Client: The target is a bacterial CULT domain-containing protein: MHTKRGSFCAGAGGNGKNAFHCFFCGLAITSSDRFTTISHSNIHCFTNPSGLRCEIYTFSSCPGAIPYGQPTDEHSWFPEFRWSLALCRQCKNHLGWHYTSISKLSKPRGFWGLLSYHLRTR

The starting minibinder is: QQVELSDEDVRRILRNSITSRMRRQGASEREIERVLSKLRKKSAKELRKRLQRIPSFFYAFLKQ

This is the structural model for those sequences.
């Protein structure tokens, strides 16, 4: 008997993670092994006050991004967190937000919420 | 790490973020240019103050 060959299909490199790249410049920003669950999901859809829908992925770390600006809880999509901008480290374009917990006792202490349409998988 | 943004960086970031979102929503190039024209009329100092509030800034420009 032969099981379905997920490991046999590992002739494709045996890689279970996908890299996410900056939509604007191609810099590697993060990867699927860095997905983190916030409020029971790593995918969140929000509507801003104008009715625009924003889909974000949540990550524990984003080596290719940097936070910008003083964290604020104003209009935060995650009520227990403050946000600052997350910018591409190379081209500085806006990729999403970096969140830090308001309470020092909360877990996680921080995470990244990146706009799906500002990331590319290849 | 503290990032420094030039006036040109601020304008580019806002232009690209607005354009990307408007295209995703099916806006025409003409509609995009109308919004970008309004963006160019604002000073870099004003745009820098609003950069951290990109969703609200977007909202204001789209409504006009």
């Amino acid at each position: 008997m032969h099981t379905k060959r997920g490991s046999f299909c590992a002739g494709a490199g045996g890689n279970g993670k996908n890299a996410f790249h900056c939509f604007f410049c191609g810099l590697a920003i993060t990867s699927s092994d860095r997905f983190t669950t916030i409020s029971h999901s790593n995918i969140h859809c929000f509507t801003n006050p104008s009715g625009l829908r924003c889909e974000i992925y949540t990550f524990s770390s984003c080596p290719g991004a940097i936070p910008y600006g003083q964290p604020t809880d104003e209009h935060s999509w995650f009520p227990e967190f403050r946000w600052s901008l997350a910018l591409c480290r190379q081209c500085k374009n806006h990729l999403g937000w970096h969140y830090t917990s308001i309470s020092k006792l909360s877990k996680p202490r921080g995470f990244w919420g990146l706009l799906s349409y500002h990331l590319r998988t290849r | 790490q503290q990032v420094e943004l030039s006036d040109e960086d601020v304008r580019r970031i806002l232009r690209n973020s607005i354009t990307s979102r408007m295209r995703r929503q099916g806006a025409s190039e003409r509609e995009i240019e109308r919004v970008l024209s309004k963006l160019r009329k604002k000073s870099a100092k004003e745009l820098r103050k609003r950069l951290q509030r990109i969703p609200s800034f977007f909202y204001a420009f789209l409504k006009q």

Consultant: Every structure and binding effect here is computed, not measured.

Client: What do V3I, R24A, F57Y and Y59F do? Binder Val3 touches target Ile66, Tyr68 and Lys92, Arg24 meets target Tyr117, Tyr59 meets target Pro49, and Phe57 has no steady partner.

Consultant: Predicted binding is about unchanged, so the start remains the baseline. Ile3 and Ala24 keep the same partners and Phe59 moves to target Trp77, while binder Ile54 loses its contacts.

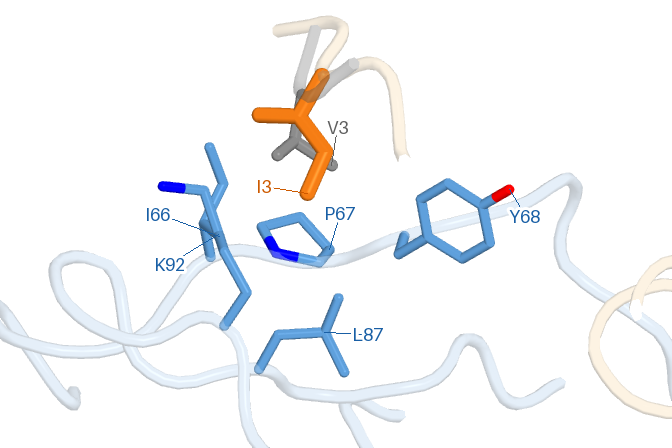
V3I near target Ile66, Tyr68 and Lys92, with the old side chain gray, the new orange and target residues blue. Each close-up shows one of several predicted models, with close polar atoms joined by dashes; the discussion ignores those that don't recur across predictions.

Client: And R24A, Q52E and I54L? Arg24 meets target Tyr117, Gln52 grazes target Gln70 and its surroundings, and Ile54 rests on target Leu85 and His94.

Consultant: The mutant is computed to be neutral and is dropped. Glu52 hydrogen-bonds to target Tyr68, but Leu54 hardly reaches the target, so gain and loss may cancel.

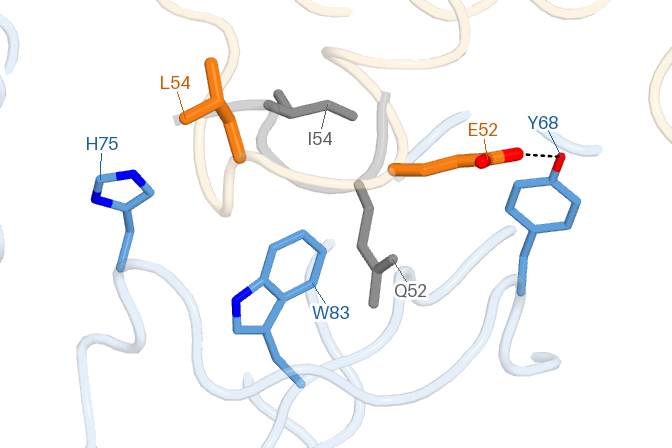
I54L and Q52E near target Tyr68, His75 and Trp83, with the old binder overlaid on the new pose.

Client: What about N16I, R21F and Q52L? Asn16 touches target Phe24 and hydrogen-bonds to target Asn93, Arg21 meets target Leu52, and Gln52 makes only glancing contact.

Consultant: They are expected to hurt. Phe21 reaches target Tyr117 and Leu52 target Tyr68. Ile16 keeps its neighbors but loses the hydrogen bond, a possible cause.

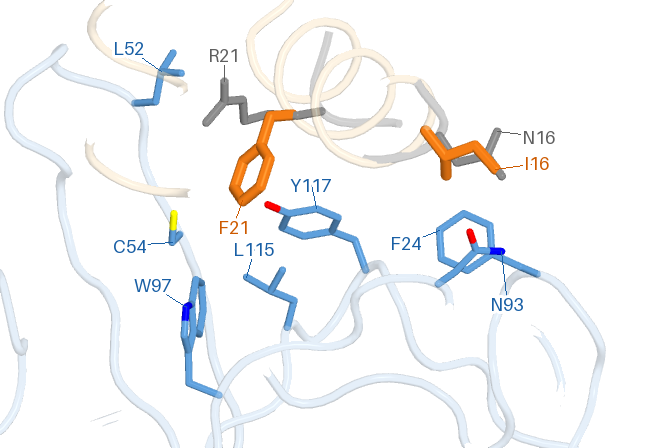
R21F and N16I near target Phe24, Asn93 and Tyr117.

Client: N16H, I54V and Y59W? The old residues contact target Phe24 and Asn93, Leu85 and His94, and Pro49, respectively.

Consultant: This mutant is predicted to destabilize the complex greatly. No reliable pose emerges, so contacts cannot explain why.

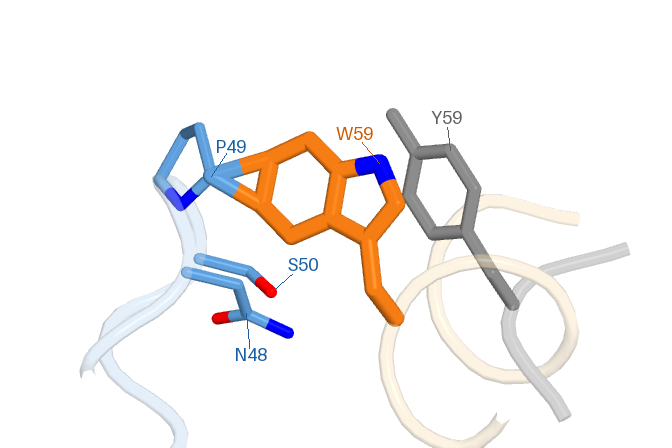
Y59W near target Asn48, Pro49 and Ser50.

Client: N16Y, Q52L and Y59F? These again alter the partners of target Phe24, Asn93 and Pro49, plus the loosely engaged binder Gln52.

Consultant: They are computed to be very unfavorable, with no dependable pose. Perhaps a ring fits poorly at binder position 16, though that change is not isolated.

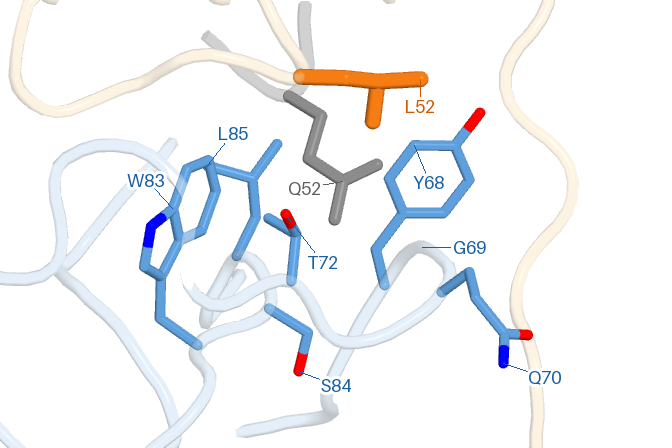
Q52L near target Tyr68, Gln70 and Trp83.

Client: How about R12K, I13E and L62F? Arg12 hydrogen-bonds to the target's Cys91 backbone, Ile13 lies against target Lys92, and Leu62 against target Leu52.

Consultant: These are expected to hurt badly, leaving the binder's placement uncertain. A charge at hydrophobic position 13 may contribute.

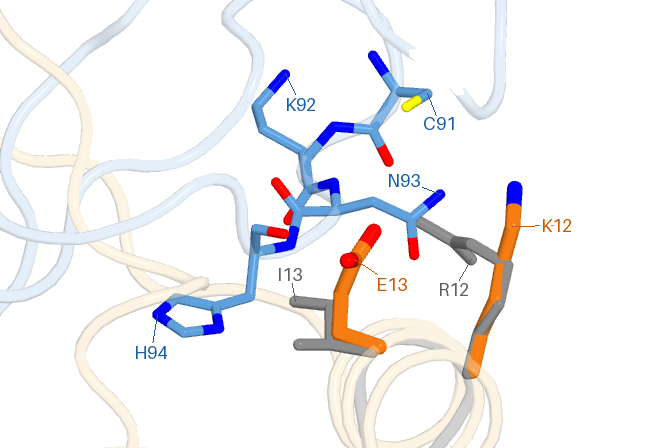
I13E and R12K, overlaid on the earlier pose, near target Cys91 and Lys92.

Client: Q1V, S17Q, P55M and L62M? Gln1 has no steady partner, Ser17 grazes target His94 and His118, Pro55 sits on target Trp97, and Leu62 on target Leu52.

Consultant: The computed effect is unfavorable. The binder shifts, bringing Gln17, Met55 and Met62 onto target His94, Leu85 and Trp77, respectively. Binder Arg53 loses its salt bridge to target Glu74 and Ile54 its packing, perhaps because the rigid proline positioned that helix.

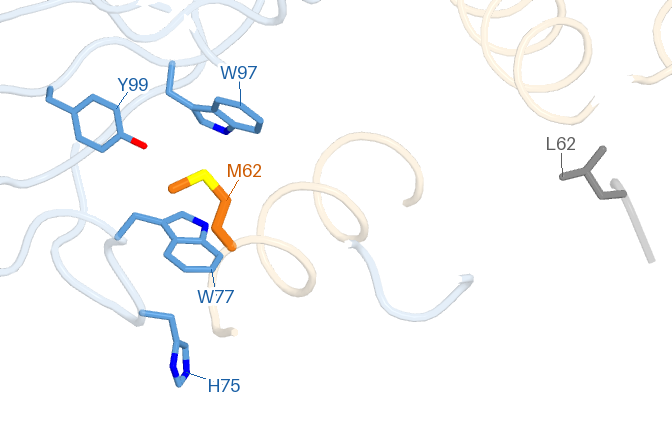
L62M near target Trp77 and Trp97, with the old binder overlaid on the new pose.

Client: V3I, I54L, Y59F and A60D? Val3 touches target Ile66, Tyr68 and Lys92, Ile54 target Leu85 and His94, and Tyr59 target Pro49. Ala60 lacks a steady contact.

Consultant: This mutant is predicted to stabilize the complex and becomes the baseline. Leu54 keeps both partners, Phe59 lies against target Ser50 and Leu52, and Asp60 hydrogen-bonds to that serine. The other three changes appeared in neutral mutants, suggesting that Asp60 or the combination matters.

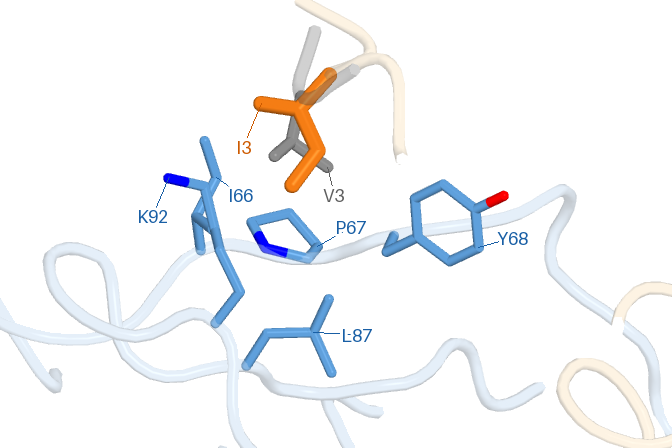
V3I near target Ile66 and Tyr68.

Client: R21M, R24A and Q25N? Arg21 now touches target Leu52 and Tyr117 and bonds to the target's Arg53 backbone. Arg24 shares that tyrosine, and Gln25 that leucine.

Consultant: They are expected to help, and all carry forward. Met21 settles against target Leu115 and Tyr117, Ala24 keeps its contact, and Asn25 takes over the backbone bond. Binder Ser17 also gains a bond to target His94. Methionine probably suits the hydrophobic patch while asparagine fills the polar role.

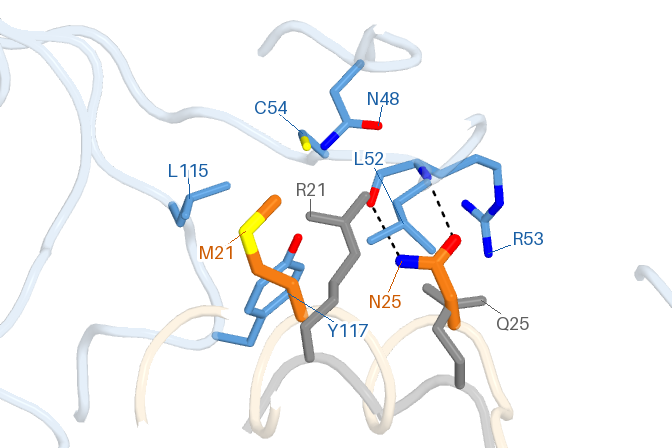
R21M and Q25N near target Leu52, Arg53, Leu115 and Tyr117.

Client: Q1M, R53A, F58R and F59T? In this baseline Gln1 contacts target Ile66 and Arg89, binder Arg53 pairs with target Glu74, Phe59 meets target Ser50, and Phe58 has no steady partner.

Consultant: They are predicted to destabilize the complex. Thr59 hydrogen-bonds to target Ser50, but the salt bridge, the aromatic packing and the bond to target Arg89 disappear. Any of these losses could matter.

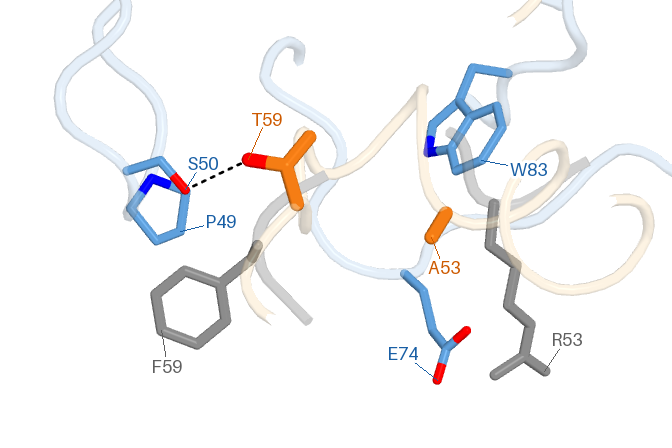
F59T and R53A near target Ser50 and Glu74.

Client: What if Q1M comes with L5A, A24L and L54W? Besides Gln1's contacts, Leu5 touches target Tyr68, Leu87 and Lys92, Ala24 target Tyr117, and Leu54 target Leu85 and His94.

Consultant: That is computed to be highly unfavorable, without a trustworthy pose. Tryptophan may crowd position 54, or alanine leave a gap at 5.

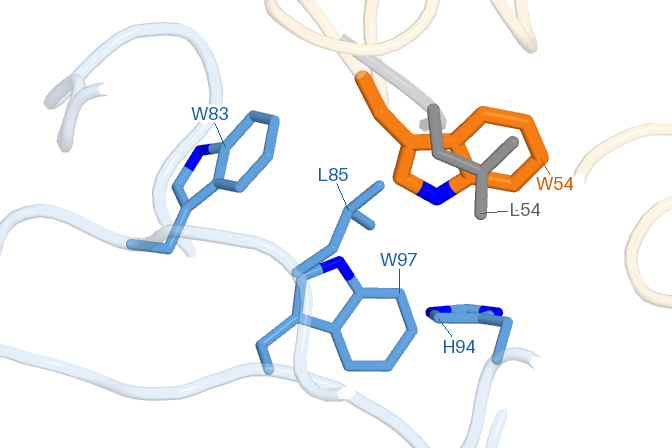
L54W near target Trp83, Leu85 and His94.

Client: L5I, N16G and Q52V? Leu5 has those same partners, Asn16 holds target Phe24 and Asn93, and Gln52 now bonds to the target's Gln70 backbone.

Consultant: They are expected to hurt severely. Ile5 keeps only target Tyr68, and the hydrogen bonds from positions 16 and 52 vanish. Glycine may also loosen the first helix.

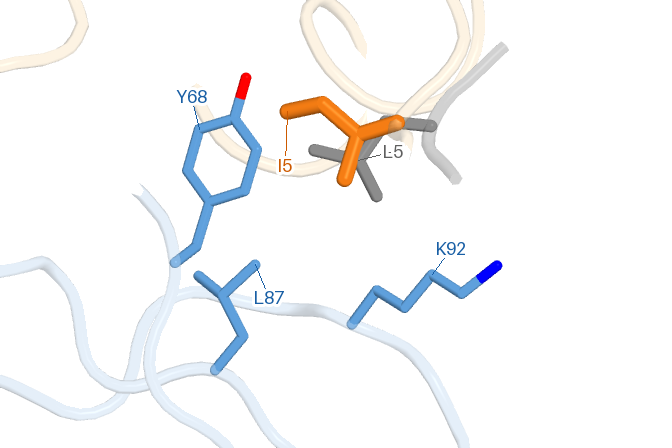
L5I near target Tyr68, Leu87 and Lys92.

Client: N16Q, Q52F and L62T? Asn16 and Gln52 bond to target Asn93 and Gln70, while Leu62 now lacks a steady contact.

Consultant: The prediction is unfavorable. Gln16 preserves its bond and Thr62 adds one to target Ser50, but Phe52 trades its bond for contact with target Gly69. Binder Met21 and Phe59 also lose packing, which may outweigh the gains.

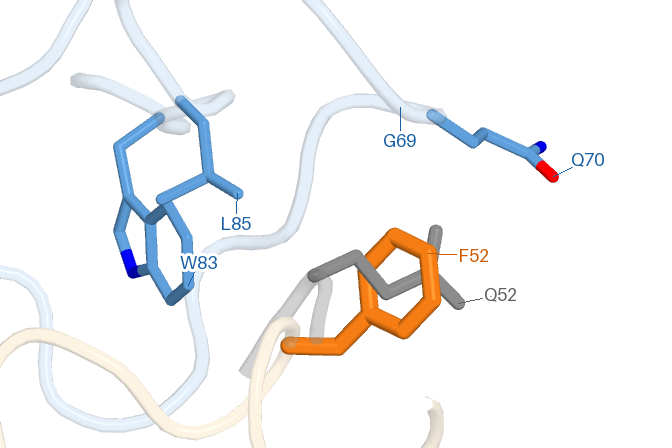
Q52F near target Gly69 and Gln70.

Client: I13Q, S17H and F59Q? The old residues engage target Lys92, His94 and Ser50, respectively.

Consultant: These are predicted to destabilize the complex sharply, and no clear pose results. Making two hydrophobic contacts polar is a plausible cause, as is crowding at 17.

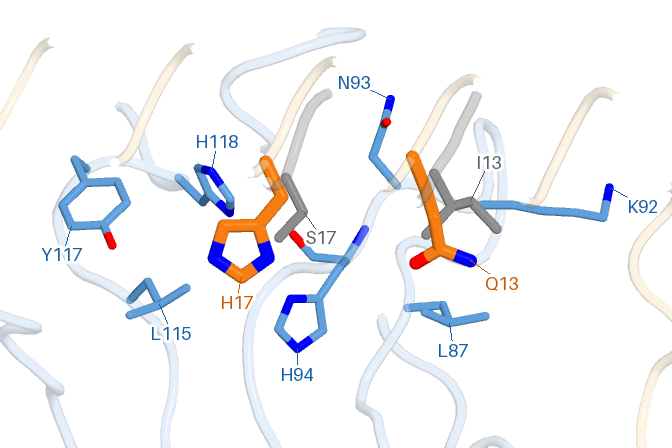
I13Q and S17H near target Lys92 and His94.

Client: L5V, S20T and A27F? Leu5 touches target Tyr68, Leu87 and Lys92, Ser20 hydrogen-bonds to target His118, and Ala27 has no steady partner.

Consultant: The mutant is computed to be favorable and becomes the baseline. Thr20 nestles among target Phe23, Phe24, Tyr117 and His118, and Phe27 reaches target Leu52. Val5 keeps only target Tyr68, while binder Glu4 and Asp9 gain a backbone bond and a salt bridge to target Lys92. Threonine's extra methyl may suit the aromatic cluster, but no change earns sole credit.

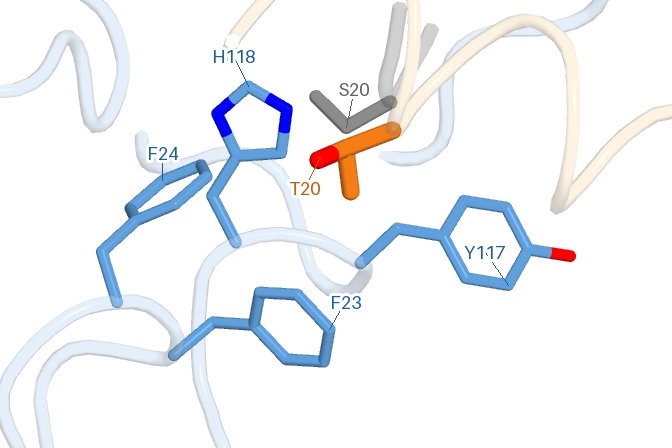
S20T near target Phe23, Phe24, Tyr117 and His118.

Client: I13T, R53Q, F58Y and L62A? Ile13 now touches target Lys92 and His94, binder Arg53 target Glu74, Phe58 target His94, and Leu62 target Ser50.

Consultant: They are expected to hurt. Thr13 and Tyr58 both hydrogen-bond to target His94, and Ala62 meets target Leu52. The salt bridges to target Glu74 and Lys92 are lost, however, which probably costs more.

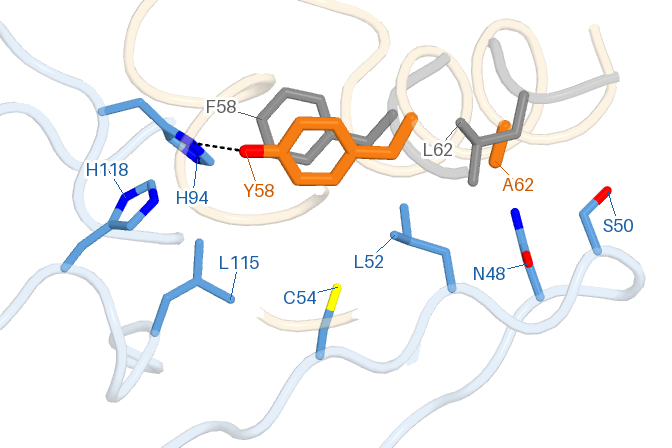
F58Y and L62A near target Ser50, Leu52 and His94.

Client: R50H, Q52E and F57Y? Gln52 now grazes target Thr72 and Trp83, and the other two have no lasting contacts.

Consultant: Predicted binding stays about level, so the baseline stands. His50 and Tyr57 remain unengaged, and Glu52 again bonds to target Tyr68 without evident benefit.

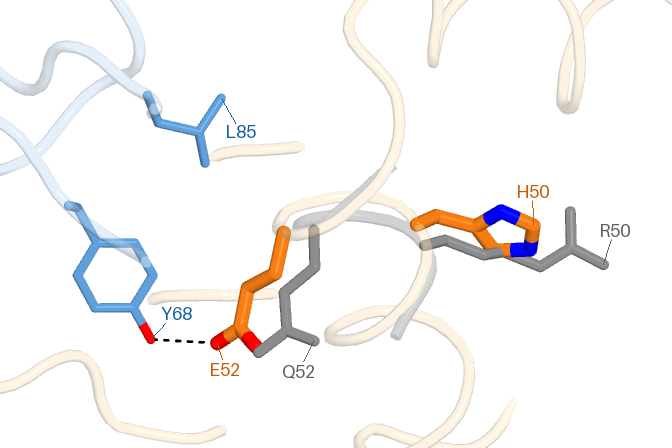
Q52E and R50H near target Tyr68 and Leu85.

Client: R12Y, I13Y and F59A? Arg12 bonds to the target's Cys91 backbone, Ile13 touches target Lys92 and His94, and Phe59 now sits among target Asn48, Leu52, Cys54 and Trp77.

Consultant: They are computed to be strongly unfavorable, with no credible pose. Removing the ring may empty that site, and the tyrosines may be too bulky.

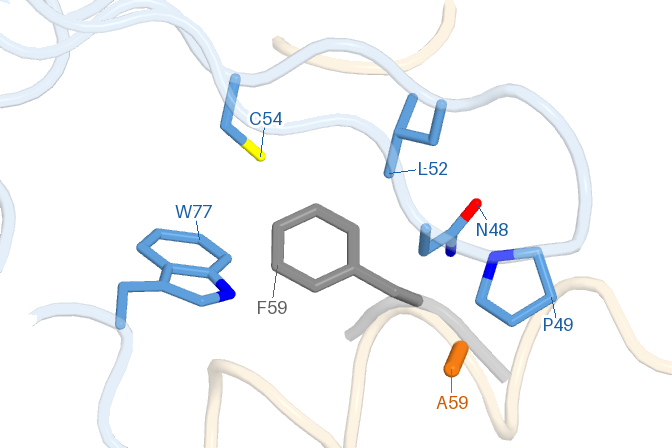
F59A near target Asn48, Leu52, Cys54 and Trp77.

Client: Which design comes out best?

Consultant: The one carrying V3I, L5V, S20T, R21M, R24A, Q25N, A27F, I54L, Y59F and A60D, predicted to bind far better than the start: QQIEVSDEDVRRILRNSITTMMRANGFSEREIERVLSKLRKKSAKELRKRLQRLPSFFFDFLKQ

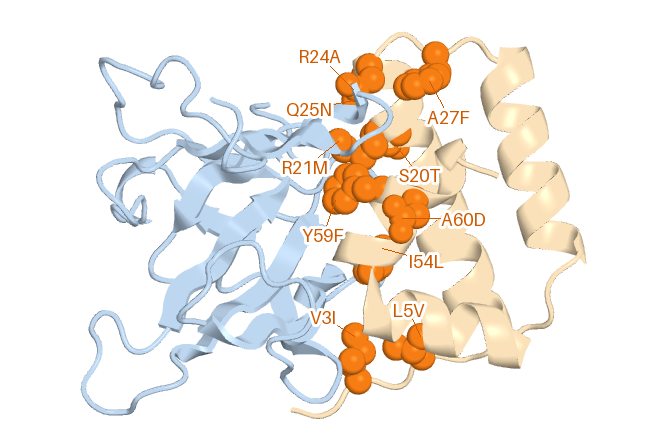
The final complex, with the target pale blue, the binder pale orange and side chains differing from the start as orange spheres.

Client: So what does this target want from a binder?

Consultant: The predictions favor hydrophobic packing supported by specific polar contacts, though the changes came in groups, so individual roles are inferred. On the binder's first helix, that means Ile13 against target Lys92 and His94, compact Thr20 in the aromatic cluster, and Met21 against target Leu115 and Tyr117. Binder Arg12, Asn16, Ser17 and Asn25 supply hydrogen bonds. In the loops, nonpolar residues at 3, 5 and 27 cover target Ile66, Tyr68 and Leu52.

On the third helix, they favor Arg53 opposite target Glu74, leucine or isoleucine at 54, Pro55 on target Trp97, and phenylalanine at 59. They argue against replacing binder Asn16 or Arg53, putting polar or bulky residues at 13, using tryptophan at 54 or 59, or removing the ring at 59.